Mutations at the interface of a nanobody with a Planctomycetota primase-associated domain

The surface that the binder covers is mostly helical, with a strand and several loops contributing at its margins. It belongs to a DNA primase/nucleoside triphosphatase C-terminal domain-containing protein from Planctomycetota, and the sequence used may be a single domain of that protein. The binder is a nanobody (VHH) of 119 residues. All structures and binding outcomes described here come from prediction, and none has been measured.

Target sequence: MMKVKPFKGFVKSCCLVADNARYPAADLYLTYVNWCINRKVTVYDQFWFLEMLEKQGFTYNARPGKSYFEGITVLPTHRVE

Starting binder sequence: QVQLAETGGGLVQPGGARTLSCAASESVSSALLSGWYRQAPGKPRELVAEILQNGYEIYGDSLKGRFTISRDNAANTVNLQMNNLAPEDTALYYCNAIYRAGSPSTNYWGQGTQVTVSS

This is the structural model for those sequences.
């Protein structure tokens, strides 16, 4: 699918995959959105993005007030300020 | 806590137009991302439009250029102008925003407003 190839590009370009890593879900999505804009590719919605991360094996942890993904973080040079 | 409240829904004739407004309890200019999503019966929720803090606009694929998102700083609303409405646009429309309320950023949703396009 065309949607999956840009998503994998985002992970390869902007993210670090590590067992002890974690990153806030909203900030991860914002980073994905910015990456897509810079690459001039279609931005897909937050629910699709969450599902795609889970399909790649990252654990979504929904907590009151804050949600995050385990197993992944954003490289410092790509973090949304 | 940020509260989002949608208004402007209701019954619309085919071919008609309607503006939805999302009032926020925090400044809309400080939202990192604001947007509109919709969910029709039996379908997954889908992106309608998003606007970034810097003004960059993103639209869902299925809209055929009929919808426009904008920020009104004076009214403190994020608005969705919908034109040439058709029955397939019938859905519950949700306002969404991401704010940096401290760290990390937090995702907020409104309760939704129904738009029904009569056949």
């Amino acid at each position: 699918m065309m949607k999956v190839k840009p998503f994998k590009g985002f992970v390869k370009s902007c993210c670090l995959v590590a067992d002890n890593a974690r990153y806030p879900a909203a900030d991860l999505y914002l980073t994905y959105v910015n990456w897509c804009i810079n690459r001039k590719v279609t931005v897909y919605d937050q629910f699709w993005f969450l599902e795609m991360l889970e399909k790649q094996g990252f654990t979504y942890n929904a907590r009151p007030g804050k949600s995050y993904f385990e197993g992944i973080t954003v490289l410092p040079t790509h973090r949304v300020e | 806590q940020v509260q989002l409240a949608e208004t402007g829904g209701g019954l619309v004739q085919p071919g008609g137009a309607r503006t939805l407004s999302c009032a926020a309890s925090e400044s809309v200019s400080s939202a990192l991302l604001s947007g509109w999503y919709r969910q029709a019966p039996g379908k997954p929720r889908e992106l309608v439009a998003e606007i970034l803090q810097n003004g960059y606009e993103i639209y869902g694929d299925s809209l055929k250029g009929r919808f426009t998102i904008s920020r009104d700083n004076a009214a403190n609303t994020v608005n969705l102008q919908m034109n040439n409405l058709a029955p397939e646009d019938t859905a519950l429309y949700y306002c969404n925003a991401i704010y940096r309320a401290g760290s990390p950023s937090t995702n907020y949703w409104g309760q939704g407003t129904q738009v029904t396009v009569s056949s």

Residues are numbered sequentially along each chain, without an antibody numbering scheme. In the starting model, binder Leu32 and Leu33 in CDR1 and Ile98 in CDR3 gather around target Leu30. In CDR2, Leu52, Tyr56 and Ile58 cover a patch formed by target Val33, Ile37 and Val43, while Glu50 hydrogen-bonds to target Tyr29. Framework residues Tyr37, Arg45 and Trp109 meet target Phe47. CDR3 also makes polar contacts with target Asp27, Gln46 and Lys66. Each round mutates the best design so far and is compared with it.

1. After Leu33→Trp in CDR1, the binder is predicted to show a large loss in affinity relative to the starting design. Leu33 rests against target Leu30, whereas the tryptophan variant cannot be placed reliably on the target. A plausible inference is that the rigid indole is too large for the space beside this helix. Leu33 is retained.

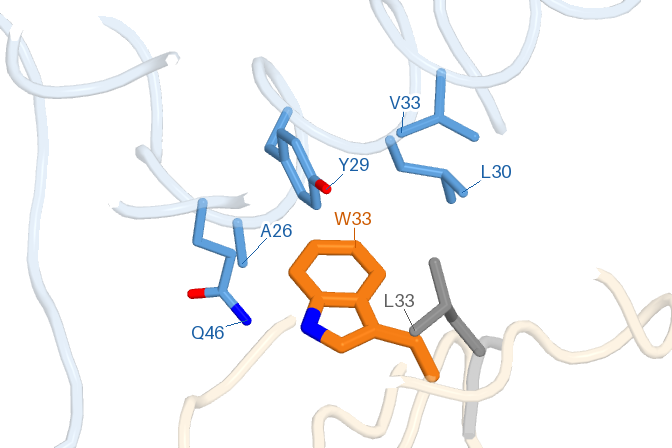
Binder Leu33→Trp, with the old side chain in gray, the new one in orange, and target Ala26, Tyr29, Leu30, Val33 and Gln46 in blue. Each close-up shows one of several predicted models, with close polar atoms joined by dashes; the text counts only contacts that most of the models share.

2. With Leu52→Ile in CDR2, computed binding comes out about equal to that of the starting design. Leucine sits against target Val33 and Ile37, while isoleucine only grazes these residues and Asn34. Moving the branch point toward the backbone loosens the fit but keeps a nonpolar group of the same size over the patch, which may be sufficient. The mutation is not carried forward.

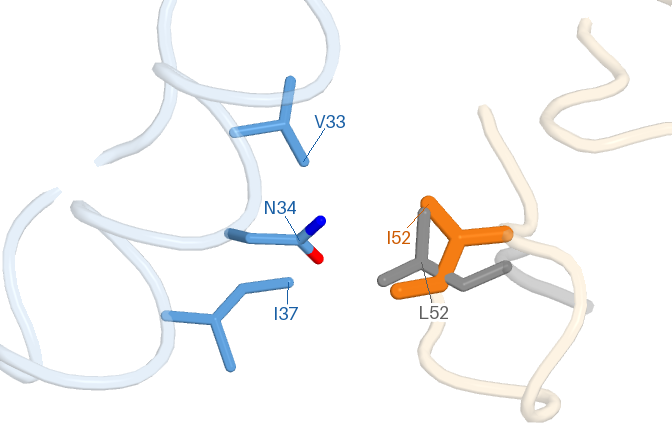
Binder Leu52→Ile beside target Val33, Asn34 and Ile37.

3. Binding to the target after Ile58→Gly in CDR2 is predicted to be reduced. Ile58 lies across target Ile37 and Val43, and without it the model finds no dependable binding position. Glycine removes the nonpolar side chain and makes the backbone more flexible, and either effect could contribute. The binder keeps Ile58.

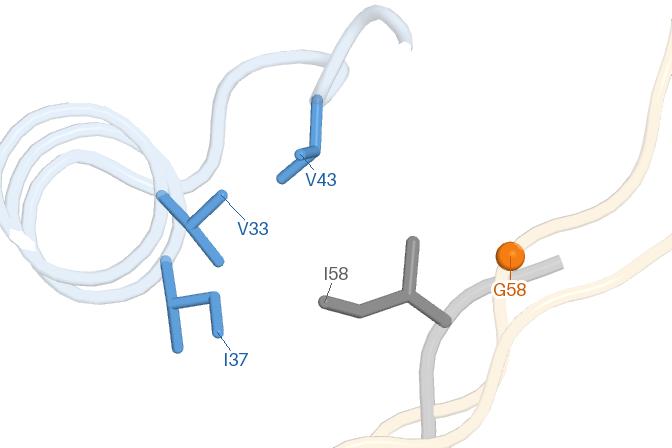
Binder Ile58→Gly with target Val33, Ile37 and Val43.

4. Once Leu52→Gln is introduced in CDR2, the modelled interaction with the target weakens sharply. Leucine contacts target Val33 and Ile37, but the glutamine variant is too uncertainly placed for contacts to be assigned. Since isoleucine is tolerated here, polarity is the likely problem: an amide finds no hydrogen-bond partner on those aliphatic side chains. Leu52 stays.

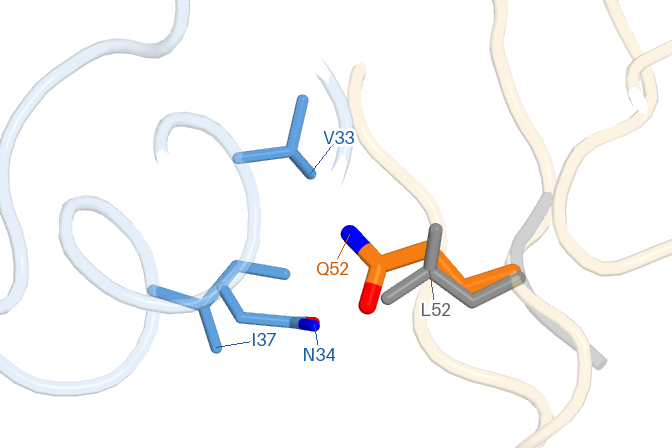
Binder Leu52→Gln, with the variant laid onto the earlier design's pose, near target Val33, Asn34 and Ile37.

5. In terms of binding the target, Leu32→Trp in CDR1 is expected to make the binder inferior to the starting design. Leu32 leans on target Leu30, and the variant yields no trustworthy arrangement of the complex. Tryptophan is also hydrophobic, so its bulk or shape is the more probable cause, although no contacts are available to confirm this. The starting design remains the best design so far.

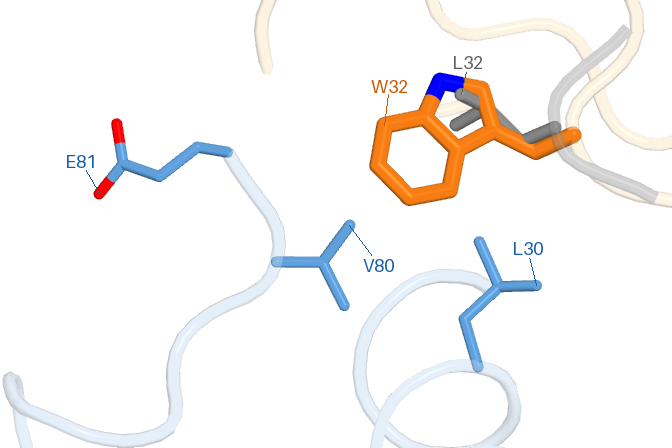
Binder Leu32→Trp with target Leu30, Val80 and Glu81.

6. After Arg100→Lys in CDR3, the binder shows predicted parity in affinity with the best design so far. Arginine forms a salt bridge with target Asp27, whereas lysine lies against target Glu81 instead. The positive side chain still has an acidic neighbor, so the new contact may compensate, or the original bridge may contribute little. Arg100 is kept.

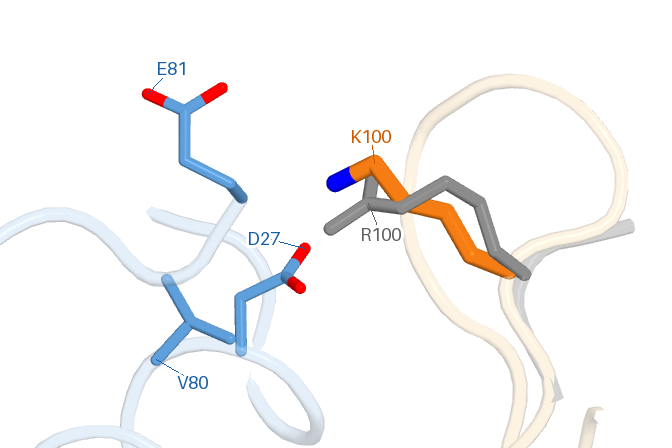
Binder Arg100→Lys with target Asp27, Val80 and Glu81.

7. With Pro104→Phe in CDR3, predicted binding comes out stronger than for the best design so far. Both residues contact target Pro24 and Lys66, so the identity of the partners does not explain the gain. A broad aromatic face may cover the target's proline ring and the aliphatic stretch of its lysine more fully. Phe104 is carried forward.

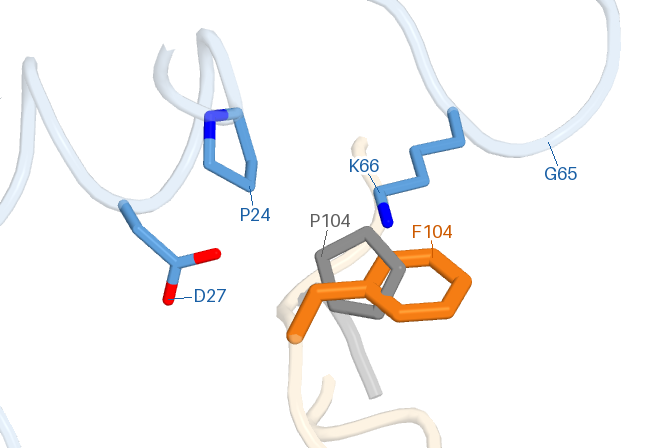
Binder Pro104→Phe with target Pro24, Asp27, Gly65 and Lys66.

8. Binding to the target after Leu52→Ile, now made in the Phe104 design, is computed to be essentially unchanged. In this model leucine rests on target Val33, and isoleucine again makes only glancing contact with target Val33, Asn34 and Ile37. The agreement with round 2 suggests that nonpolar character matters more here than exact shape. Leu52 remains in place.

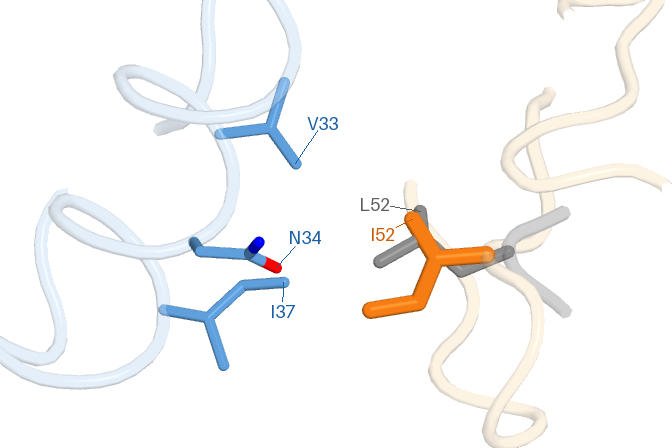
Binder Leu52→Ile next to target Val33, Asn34 and Ile37.

9. Once Ser105→Pro is introduced in CDR3, the predicted interaction weakens. Serine hydrogen-bonds to target Asp27 through both its backbone and its hydroxyl. Proline has neither a backbone NH nor a hydroxyl, and simply lies against target Pro24, Ala26 and Asp27. Hydrogen bonds from binder Tyr37 to the backbone of target Gln46, and from binder Thr106 to the backbone of target Gly65, also disappear. The added packing apparently fails to replace these polar contacts, and Ser105 is retained.

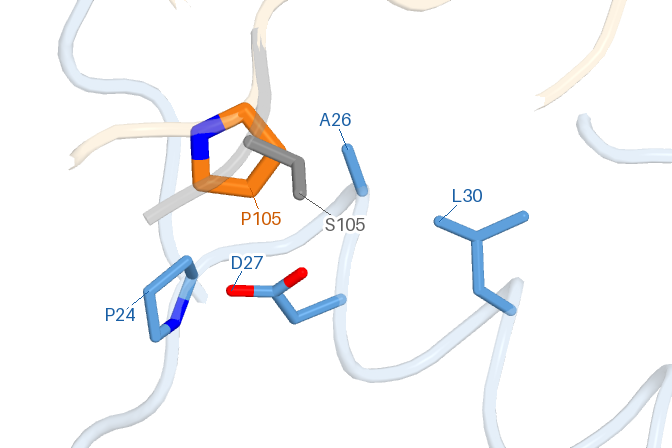
Binder Ser105→Pro with target Pro24, Ala26, Asp27 and Leu30.

10. In terms of predicted binding, Phe104→Leu in CDR3 makes the binder far inferior to the best design so far. Leucine touches target Pro24 and Lys66 just as phenylalanine does, so the contacts leave the size of the loss unexplained. Taken with round 7, the result suggests that this site rewards a flat aromatic ring and that hydrophobicity alone is insufficient. Phe104 stays.

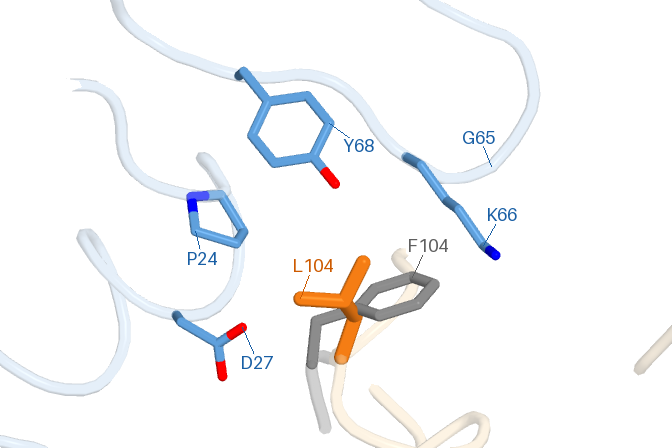
Binder Phe104→Leu with target Pro24, Asp27, Gly65, Lys66 and Tyr68.

11. After Ser105→Asn in CDR3, the binder is expected to lose affinity relative to the best design so far. Asparagine preserves the backbone and side-chain hydrogen bonds to target Asp27 and adds packing against target Asp27 and Leu30. However, binder Arg100 loses its salt bridge to Asp27, and binder Thr106 no longer rests on target Gly65. The larger side chain may displace neighboring parts of the loop even while satisfying its own partner. The binder keeps Ser105.

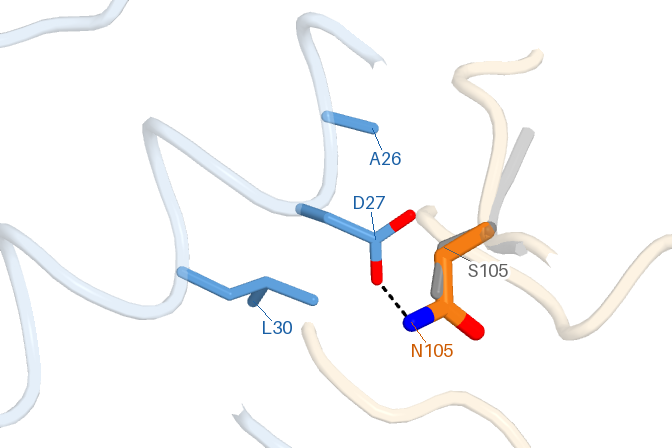
Binder Ser105→Asn with target Ala26, Asp27 and Leu30.

12. With Ile98→Phe in CDR3, modelled binding comes out stronger than for the best design so far. Isoleucine contacts target Ala26 and Leu30, and phenylalanine keeps these while reaching target Tyr29 and Gln46. Nearby, binder Leu33 gains contact with Tyr29, and binder Tyr37 gains packing and a further hydrogen bond with Gln46, although binder Glu50 loses its hydrogen bond to Tyr29. The ring seems to fill spare room at the center of the interface, outweighing the lost bond. Phe98 is carried forward alongside Phe104.

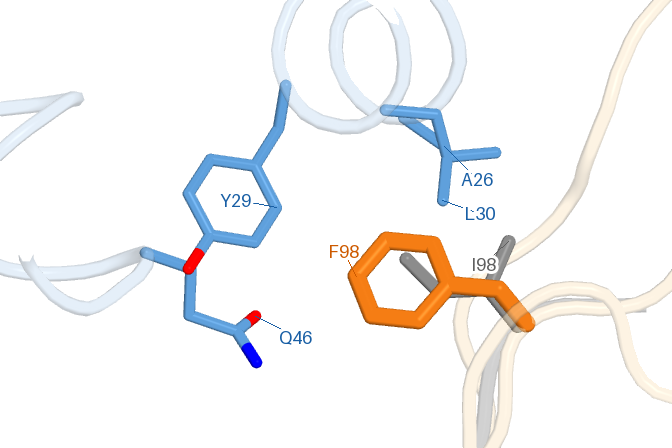
Binder Ile98→Phe with target Ala26, Tyr29, Leu30 and Gln46.

13. Binding to the target after Phe104→Asp in CDR3 is predicted to be greatly reduced. Aspartate still touches target Pro24 and Lys66 and forms a salt bridge with the lysine, but it also brings a negative charge close to target Asp27. Elsewhere, framework Leu47 of the binder loses contact with target Asp45. Repulsion may contribute, though the large loss with uncharged leucine points to removal of the ring as a shared cause. Phe104 is retained.

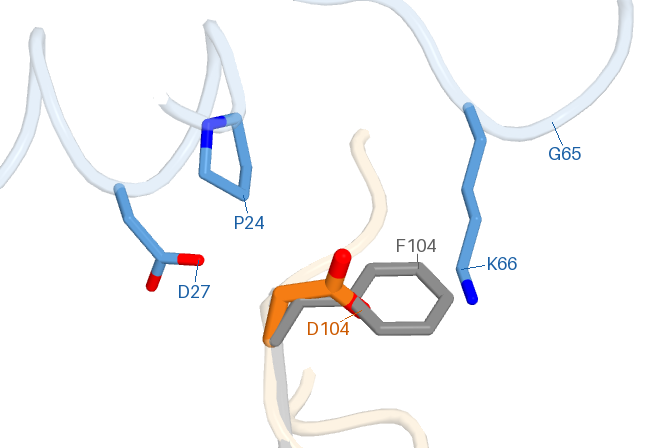
Binder Phe104→Asp with target Pro24, Asp27, Gly65 and Lys66.

14. Once Thr106→Gly is introduced in CDR3, the computed interaction weakens greatly. Threonine sits against target Gly65 and hydrogen-bonds to its backbone, while the glycine variant has no reliably defined position on the target. The mutation removes packing and a hydroxyl together, and probably loosens the loop as well. This round alone cannot separate those effects. Thr106 is kept.

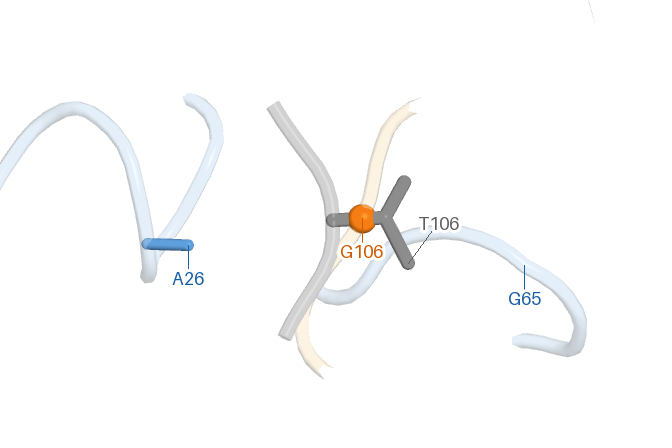
Binder Thr106→Gly with target Ala26 and Gly65.

15. In terms of binding the target, Leu33→Tyr in CDR1 is predicted to make the binder far inferior to the best design so far. Tyrosine keeps leucine's contacts with target Tyr29 and Leu30 and reaches target Gln46, but the binder shifts on the surface. In the new position, binder Tyr37 hydrogen-bonds to target Asp45, and binder Glu50 touches Asp45 and regains its bond to Tyr29. In exchange, binder Leu32 leaves Leu30, and Tyr37 gives up the Gln46 contacts gained in round 12. As with tryptophan, a large aromatic residue appears not to fit the original arrangement. Leu33 stays.

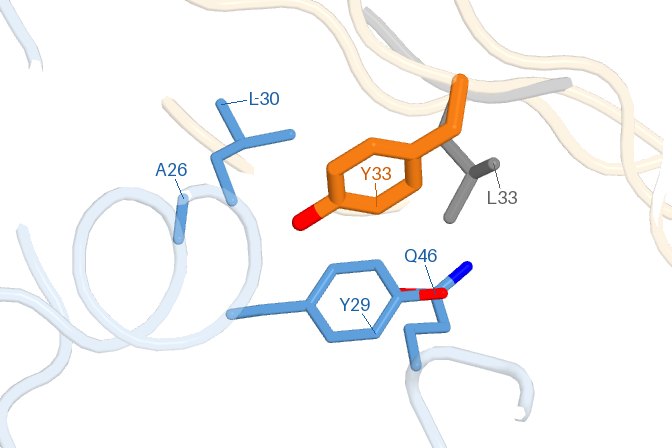
Binder Leu33→Tyr, with the old binder laid onto the new pose, near target Ala26, Tyr29, Leu30 and Gln46.

16. After Thr106→Val in CDR3, the binder shows a predicted gain in affinity over the best design so far. Valine stays against target Gly65 but cannot make threonine's hydrogen bond, and binder Phe98 loses contact with target Gln46. The contacts alone therefore do not account for the gain. Together with the glycine result, it suggests that the β-branched shape is what matters, and a methyl group may be less costly to bury than a hydroxyl. Val106 is carried forward.

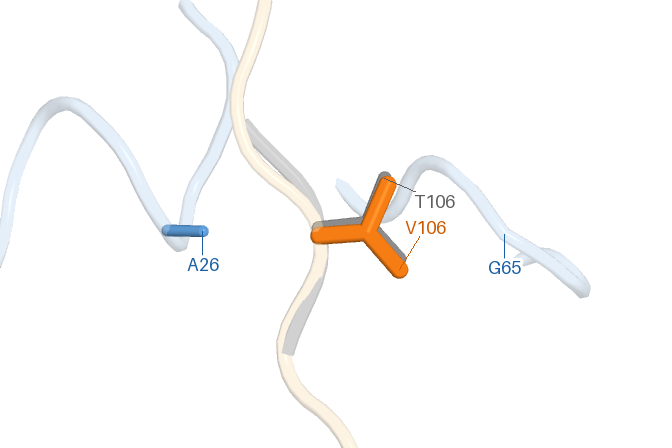
Binder Thr106→Val with target Ala26 and Gly65.

17. With Ala101→Ser in CDR3, predicted binding comes out about equal to that of the best design so far. Neither residue makes a persistent contact with the target, so the added hydroxyl probably has little bearing on the interface. The mutation is not adopted.

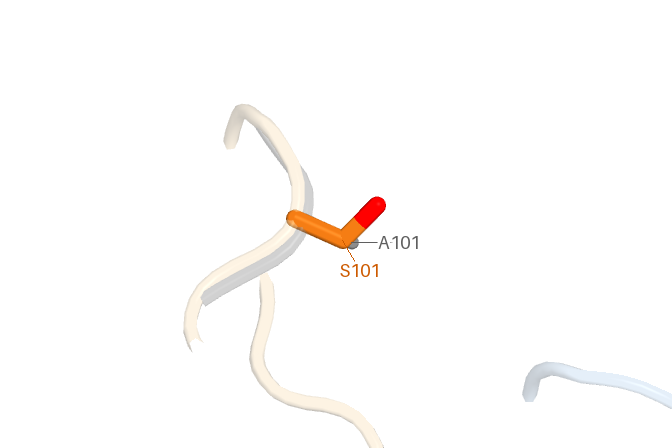
Binder Ala101→Ser, with no target residue near enough to be drawn.

The best design overall is the one from round 16, which carries Ile98→Phe + Pro104→Phe + Thr106→Val, all in CDR3. It is predicted to bind far better than the starting design, and its interface is modelled with confidence.

Final binder sequence: QVQLAETGGGLVQPGGARTLSCAASESVSSALLSGWYRQAPGKPRELVAEILQNGYEIYGDSLKGRFTISRDNAANTVNLQMNNLAPEDTALYYCNAFYRAGSFSVNYWGQGTQVTVSS

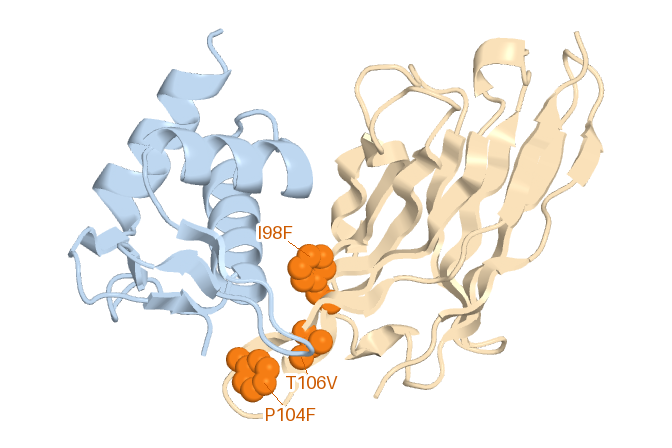
The whole final complex, with the target in pale blue, the binder in pale orange and the side chains that differ from the start as orange spheres.

Against this target, the predictions favor a CDR3 with phenylalanine at position 98, over target Ala26, Tyr29 and Leu30, and another at 104, over target Pro24 and Lys66. They favor a small hydrogen-bond donor at 105, where serine engages target Asp27, and a β-branched residue at 106 beside target Gly65, with valine preferred to threonine. In the other loops they favor aliphatic side chains: leucines at binder positions 32 and 33 around target Leu30, and leucine or isoleucine at 52 with isoleucine at 58 over target Ile37 and Val43. The final model also places binder Tyr37, Arg45, Leu47, Asn96, Asn107 and Trp109 around target Asp45, Gln46 and Phe47, and binder Tyr56 on target Ile37, although no round tests these positions.

The predictions disfavor large aromatic residues at binder positions 32 and 33, glutamine at 52, glycine at 58 or 106, leucine or aspartate at 104, and proline or asparagine at 105. Conservative changes at 100 and 101 make little difference. Overall, they favor side chains whose size and shape match the local surface, and an added hydrogen bond or salt bridge does not reliably make up for a poorer fit.